# Shaping a minibinder against Pcc1

A phenylalanine juts from a helix of the target, the transcription factor Pcc1 from a Candidatus Woesearchaeota archaeon, near an exposed β-strand edge. The starting design, a 94-residue minibinder, lays its first helix against that helix and pairs a strand with the edge.

Target sequence: MDYTCELIINLDCKEVEHFYKSLLPELENGERDRCEFSVHKLKDKIKINIKAKDSVALRATLNNITKLFTVYEKIAQTRNSGF

Starting design: NPSLSLSPEEFLALAEAVAVRAAAKRLGIPAEINVEIPEGPDPPEGSVRFESAEQLDRVVELFGENPEALEELEGMSPEELLRRIREAAREAEQ

Co-folded model of the target and the binder:
Amino acid sequence: MDYTCELIINLDCKEVEHFYKSLLPELENGERDRCEFSVHKLKDKIKINIKAKDSVALRATLNNITKLFTVYEKIAQTRNSGF
Amino acid sequence: NPSLSLSPEEFLALAEAVAVRAAAKRLGIPAEINVEIPEGPDPPEGSVRFESAEQLDRVVELFGENPEALEELEGMSPEELLRRIREAAREAEQ
């Protein structure tokens, strides 16, 4: 698997847990035979390493991450707005 | 260092990586993304050659930072993608 990506997401330490929890179930439900990935939760960041068989598989995984950011934004705005 | 000769599918993967970074930026979340595309044999009929890393970055960002622009490429054949990417590369030189 020669196509690789490293994504580092820097978050406030209280937000790391929320983002991590929203990320894992969505990524683990995906097809894994064309793409391997690891998610590492640290105190102030999340590291995602992606290894894909081809660029199509890499793009599909990255597209899923973009969608998760959109979902996370909606949830975070609701919390920060209060009511 | 990324190759300056990319297939349309490799270009789209780079554009999607920029889209991830752009989505994070809209949230105010600092994100770093590094993509490595393997150097393969030259696919003479199936690639776009860029003259510089700056040109490549500018063109990739044109599509990656604008979801509508990236979606415009969806459904295009490889030949149509190559033409559209080459047009964007020429415009980015201006």

All structures and binding outcomes here are computed, not measured. Each mutant carries replacements in the binder and is compared with the current lead, initially the starting design.

## 1. What happens with lysine in place of Glu16 and glutamine in place of Ile33?

The predicted loss is large. Glu16 forms a salt bridge with target Arg59, and Ile33 rests on target Cys5 and Leu7. The mutant has no reliable modelled pose, but lysine may repel the arginine, and polar glutamine may suit a hydrophobic patch poorly.

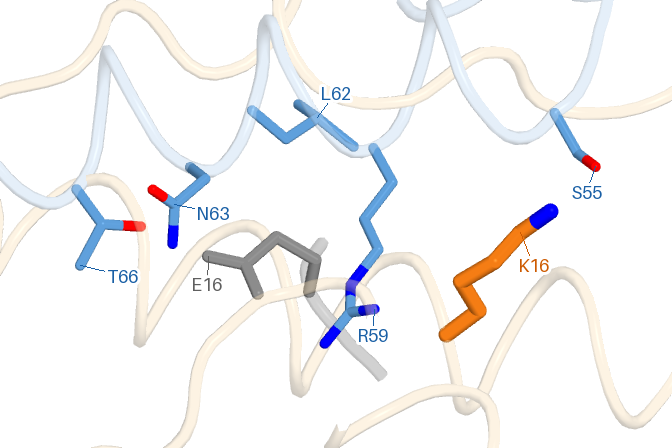
Lysine in place of Glu16, overlaid on the earlier pose near target Arg59 and Thr66, with the old side chain gray, the new orange and target residues blue. Here and below, any dashes link polar atoms that lie close in one sampled model; the description keeps to bonds found in a majority of the models.

## 2. What about glutamine in place of Glu16, valine in place of Ala31 and aspartate in place of Glu54?

This mutant ranks higher and becomes the current lead. Gln16 gives up the salt bridge but keeps its packing and a hydrogen bond to target Thr66. Val31 packs against target Ile9, whereas alanine only grazed the strand, so added hydrophobic contact may help. Position 54 makes no lasting target contact either way.

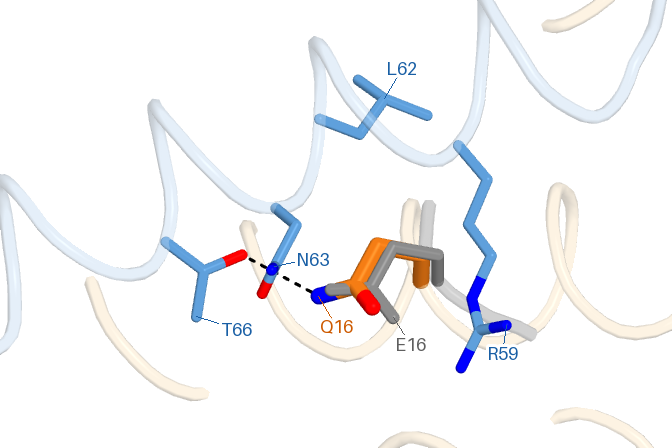
Glutamine in place of Glu16, beside target Arg59, Leu62, Asn63 and Thr66.

## 3. How do tyrosine in place of Leu12 and glutamine in place of Pro38 fare?

The pair is predicted to be neutral, so the current lead stays. Tyrosine leans on target Arg59 as leucine does. Gln38 loses most of proline's contact with the target's first three residues, suggesting a tolerant periphery.

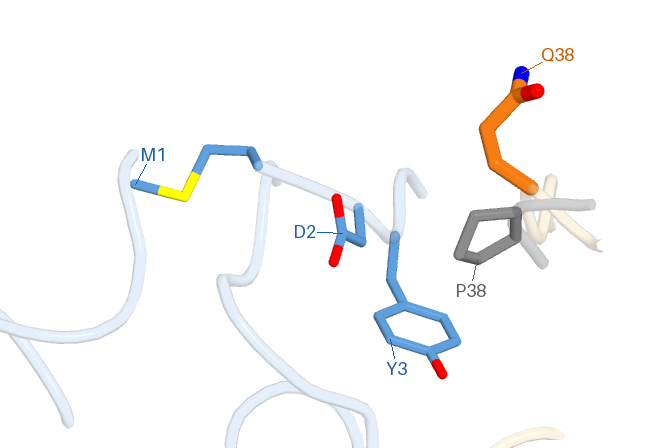
Glutamine in place of Pro38, near target Met1, Asp2 and Tyr3.

## 4. What follows from isoleucine in place of Arg26, phenylalanine in place of Leu27 and valine in place of Ile29?

The mutant ranks far lower. Arg26's salt bridge to target Glu73 disappears, and Phe27 trades target Tyr72 for Thr70. The shorter Val29 touches Tyr72 but leaves target Leu11 and Phe69. Any of these could contribute.

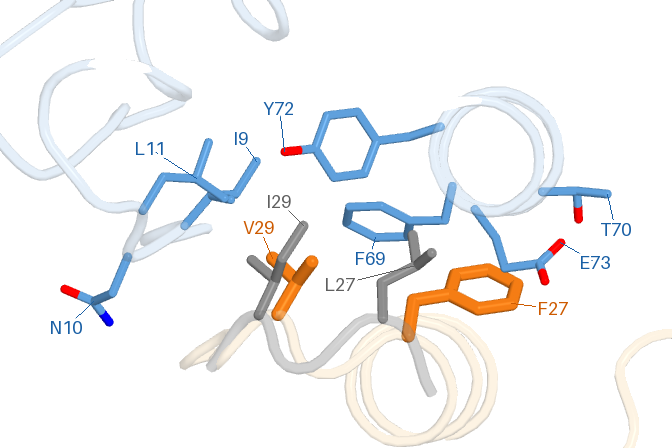
Valine in place of Ile29 and phenylalanine in place of Leu27, around target Leu11, Phe69, Tyr72 and Glu73.

## 5. What do asparagine in place of Glu9 and glutamine in place of Ala13 do?

They are predicted to be deleterious. Asn9 still meets target Val56, while position 13 shifts from target Arg59 to Ser55 and Leu58. These contacts offer no clear explanation.

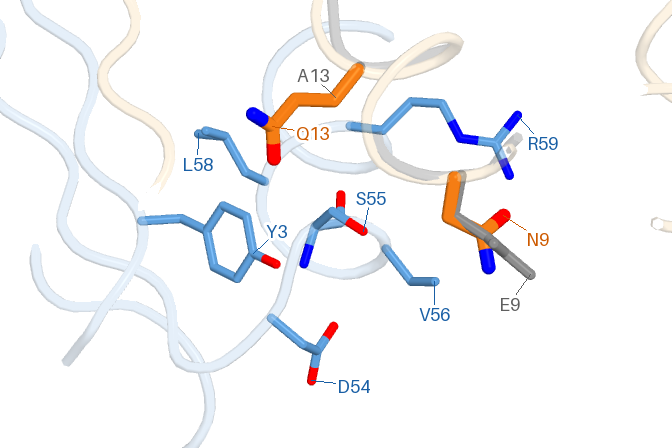
Glutamine in place of Ala13 and asparagine in place of Glu9, near target Ser55, Val56, Leu58 and Arg59.

## 6. What about glycine in place of Val31 and valine in place of Glu32?

A large predicted loss follows. Glycine cannot reproduce valine's packing on target Ile9, and its flexibility may loosen the strand. Val32 keeps the backbone pairing with target Ile8 but loses glutamate's packing there and its hydrogen bond to target Asn10.

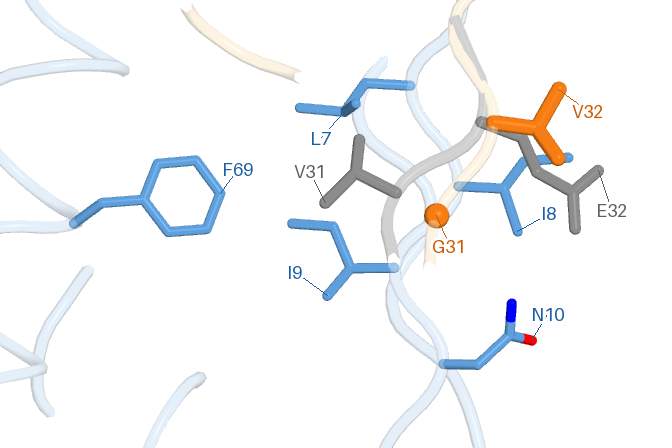
Valine in place of Glu32 and glycine in place of Val31, along target Ile8, Ile9 and Asn10.

## 7. How do valine in place of Ala19 and methionine in place of Ile37 compare?

They rank lower. Position 19 still only brushes target Thr66, and position 37 still lies against target Tyr3. With contacts unchanged, the cause is unclear, though valine generally suits helices less well than alanine.

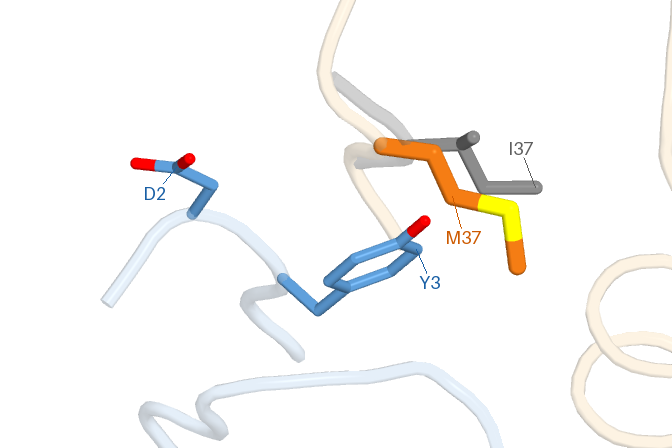
Methionine in place of Ile37, beside target Asp2 and Tyr3.

## 8. What comes of leucine in place of Ala17 and methionine in place of Val31?

The result is a predicted loss. Leu17 gains packing on target Cys5 and Leu62, and Met31 reaches Phe69 as well as Ile9. However, binder Val20, Pro30 and Val35 each lose an interaction, so the extra bulk may displace its neighbours.

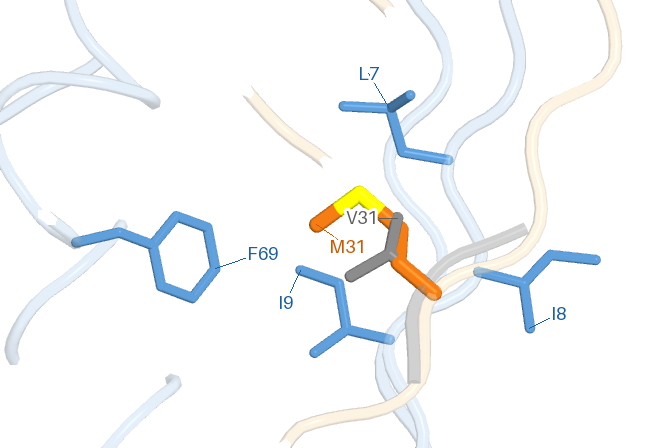
Methionine in place of Val31, near target Leu7, Ile9 and Phe69.

## 9. What happens with glutamate in place of Gln16 and alanine in place of Val31?

This mutant ranks lower. Glu16 keeps the packing but lacks the hydrogen bond to target Thr66, and Ala31 merely skims Ile9. Only Asp54 distinguishes this sequence from the start, so the earlier gain probably comes from Gln16, Val31 or both.

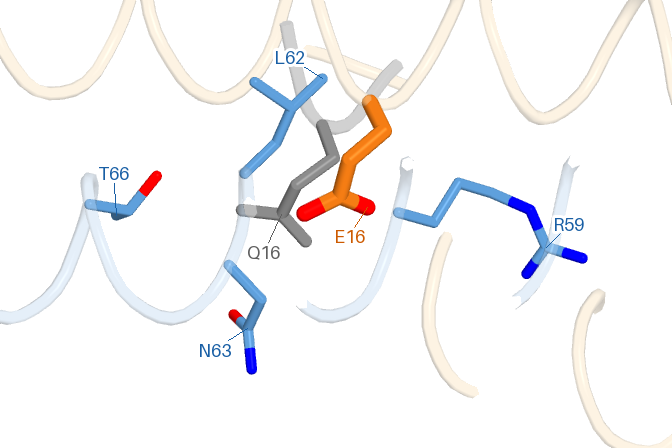
Glutamate in place of Gln16, among target Arg59, Leu62, Asn63 and Thr66.

## 10. What about histidine in place of Glu9, lysine in place of Gln16 and glutamate in place of Leu27?

The combination is predicted to be strongly deleterious and yields no trustworthy pose. In the current lead, these positions meet target Val56, Arg59 and Glu73, respectively. Lys16 and Glu27 would each face a like charge, which plausibly disfavors binding.

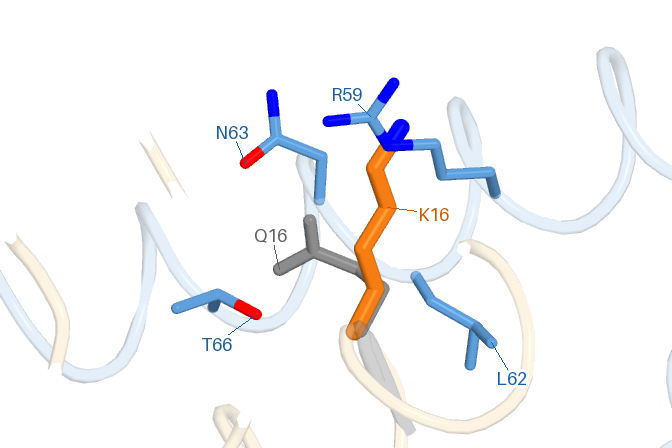
Lysine in place of Gln16, overlaid on the earlier pose near target Arg59 and Asn63.

## 11. How do alanine in place of Leu27 and arginine in place of Gly40 fare?

They bring a predicted gain, and this mutant becomes the current lead. Ala27 keeps leucine's contacts with target Tyr72 and Glu73 but releases Phe69. Binder Val31 now reaches target Phe69 and Leu7, and Ile29 reaches Phe19, so the smaller residue may let its neighbours settle closer. Arg40 adds only a glancing touch on target Tyr3, but its share is not isolated.

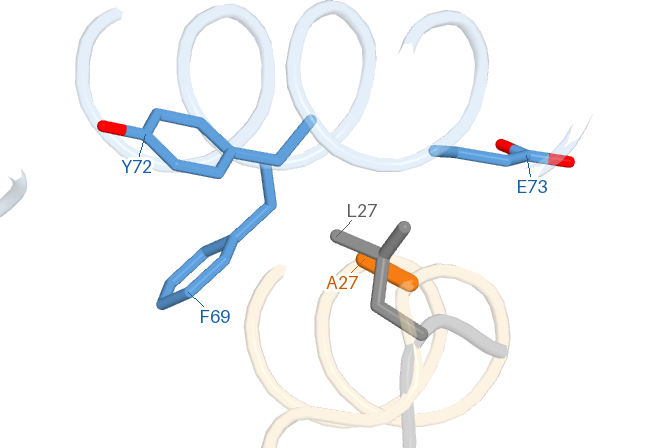
Alanine in place of Leu27, beside target Phe69, Tyr72 and Glu73.

## 12. What do tyrosine in place of Ile29 and tyrosine in place of Val31 do?

Together they rank much lower. Tyr29 gains a hydrogen bond to target Glu15 but loses Phe19, and both positions lose Phe69. Binder Pro30 also drops a hydrogen bond to target Asn10. Two rigid rings probably fit poorly here.

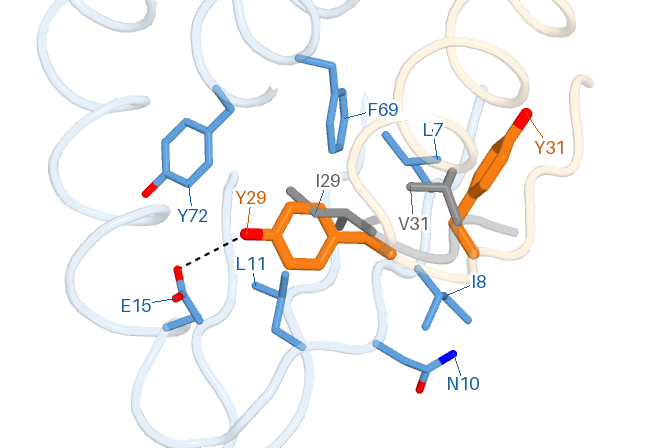
Tyrosines in place of Ile29 and Val31, near target Leu7, Leu11, Glu15 and Phe69.

## 13. What follows from methionine in place of Ala24, isoleucine in place of Val31 and arginine in place of Glu32?

The predicted loss is large. Met24 stays on target Phe69, but Ile31 loses Leu7 and Phe69, keeping only Ile9. Arg32 retains its backbone bond to target Ile8 without the packing, and binder Arg26 loses its salt bridge. Crowding around Phe69 is one possible cause.

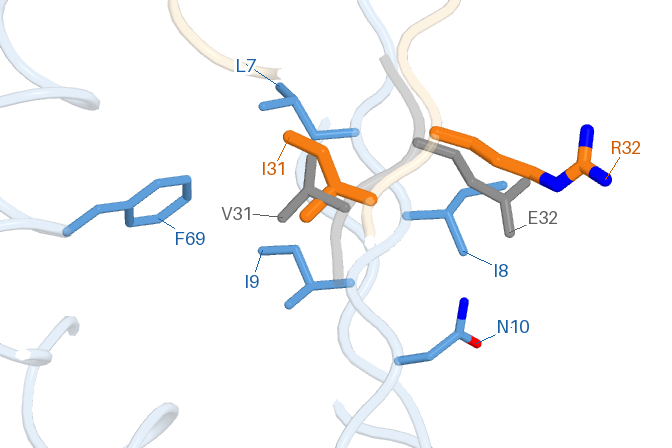
Isoleucine in place of Val31 and arginine in place of Glu32, near target Leu7, Ile8, Ile9 and Phe69.

## 14. What about methionine in place of Ala13 and valine in place of Pro38?

These are predicted to be neutral and are not carried forward. Met13 packs on target Tyr3, Ser55 and Leu58, where alanine makes little contact. Valine, having the amide hydrogen that proline lacks, adds a backbone hydrogen bond with target Asp2. Extra contacts evidently need not raise the ranking.

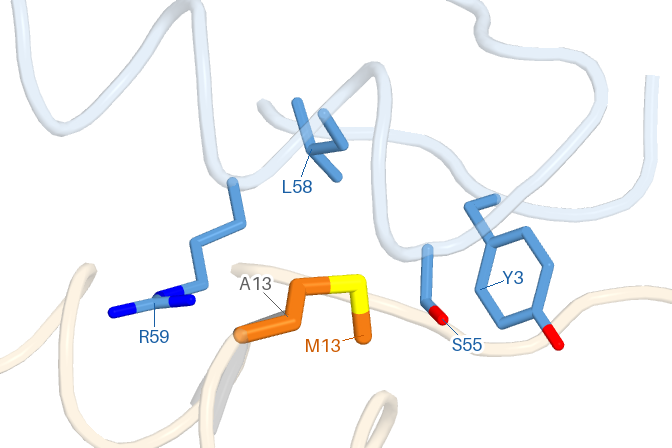
Methionine in place of Ala13, among target Tyr3, Ser55, Leu58 and Arg59.

## 15. How do glutamate in place of Val20, leucine in place of Ala23 and methionine in place of Ala24 compare?

The mutant ranks far lower. Glu20 hydrogen-bonds to target Asn63 and Thr66 but abandons valine's packing on Leu62, Ile65 and Phe69. Leu23 loses alanine's faint contacts, while Met24 adds target Thr66 to Phe69. Putting a charge on this hydrophobic surface may be costly.

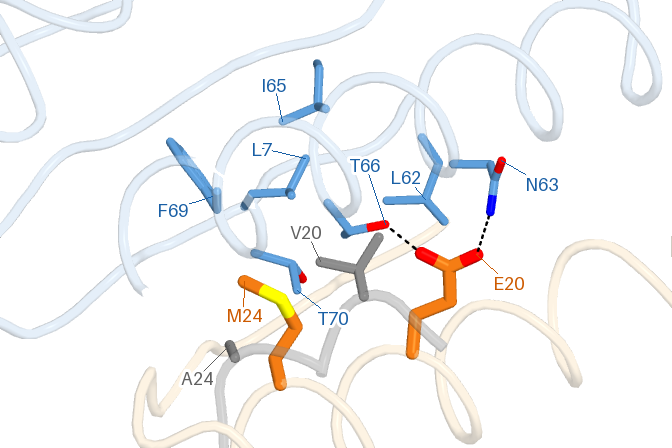
Glutamate in place of Val20 and methionine in place of Ala24, facing target Leu62, Asn63, Thr66 and Phe69.

## 16. What comes of aspartate in place of Glu10, isoleucine in place of Ala13 and tryptophan in place of Ile29?

The set is predicted to be deleterious. Asp10 keeps the hydrogen bond to target Tyr3 but not the packing. Ile13 meets target Tyr3, Ser55 and Leu58, and Trp29 adds Glu15 to isoleucine's partners. Binder Val20 loses target Ile65 and Thr66, so the larger residues may shift the helix.

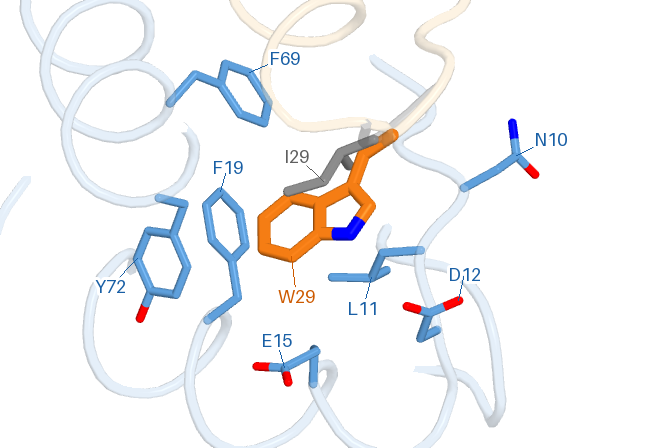
Tryptophan in place of Ile29, among target Leu11, Glu15, Phe19, Phe69 and Tyr72.

## What this target wants

Mutant 11 is the overall best and ranks far higher than the start, carrying Gln16, Ala27, Val31, Arg40 and Asp54.

Final design: NPSLSLSPEEFLALAQAVAVRAAAKRAGIPVEINVEIPERPDPPEGSVRFESADQLDRVVELFGENPEALEELEGMSPEELLRRIREAAREAEQ

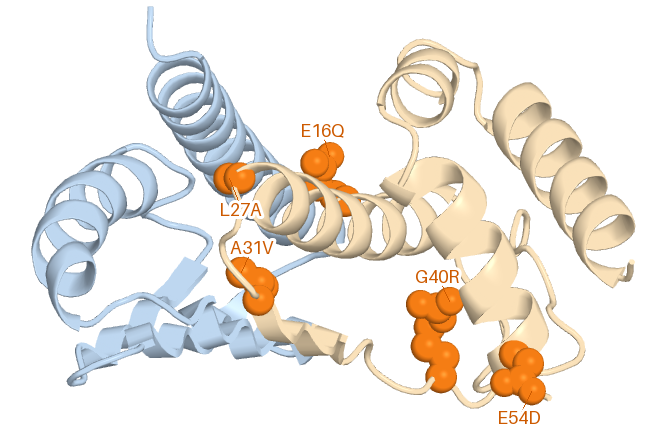
The final complex, with the target pale blue, the binder pale orange and side chains that differ from the start as orange spheres.

Because replacements come in groups, preferences at single positions are inferences. The predictions favor compact hydrophobic binder residues around target Phe69: Val20, Ala24, Ile29 and Val31, with a small Ala27 alongside. Binder residues 32, 34 and 36 pair their backbones with the target strand, while Ile33 covers target Cys5 and Leu7. Among polar residues, the favored design has Gln16 bonding to target Thr66, Arg26 bridging to target Glu73, and glutamates at 10 and 32. Positions 12 and 38 appear tolerant.

The predictions argue against lysine at 16, glutamate at 20 or 27, glutamine at 33, glycine at 31, and extra bulk at 24, 27, 29 or 31.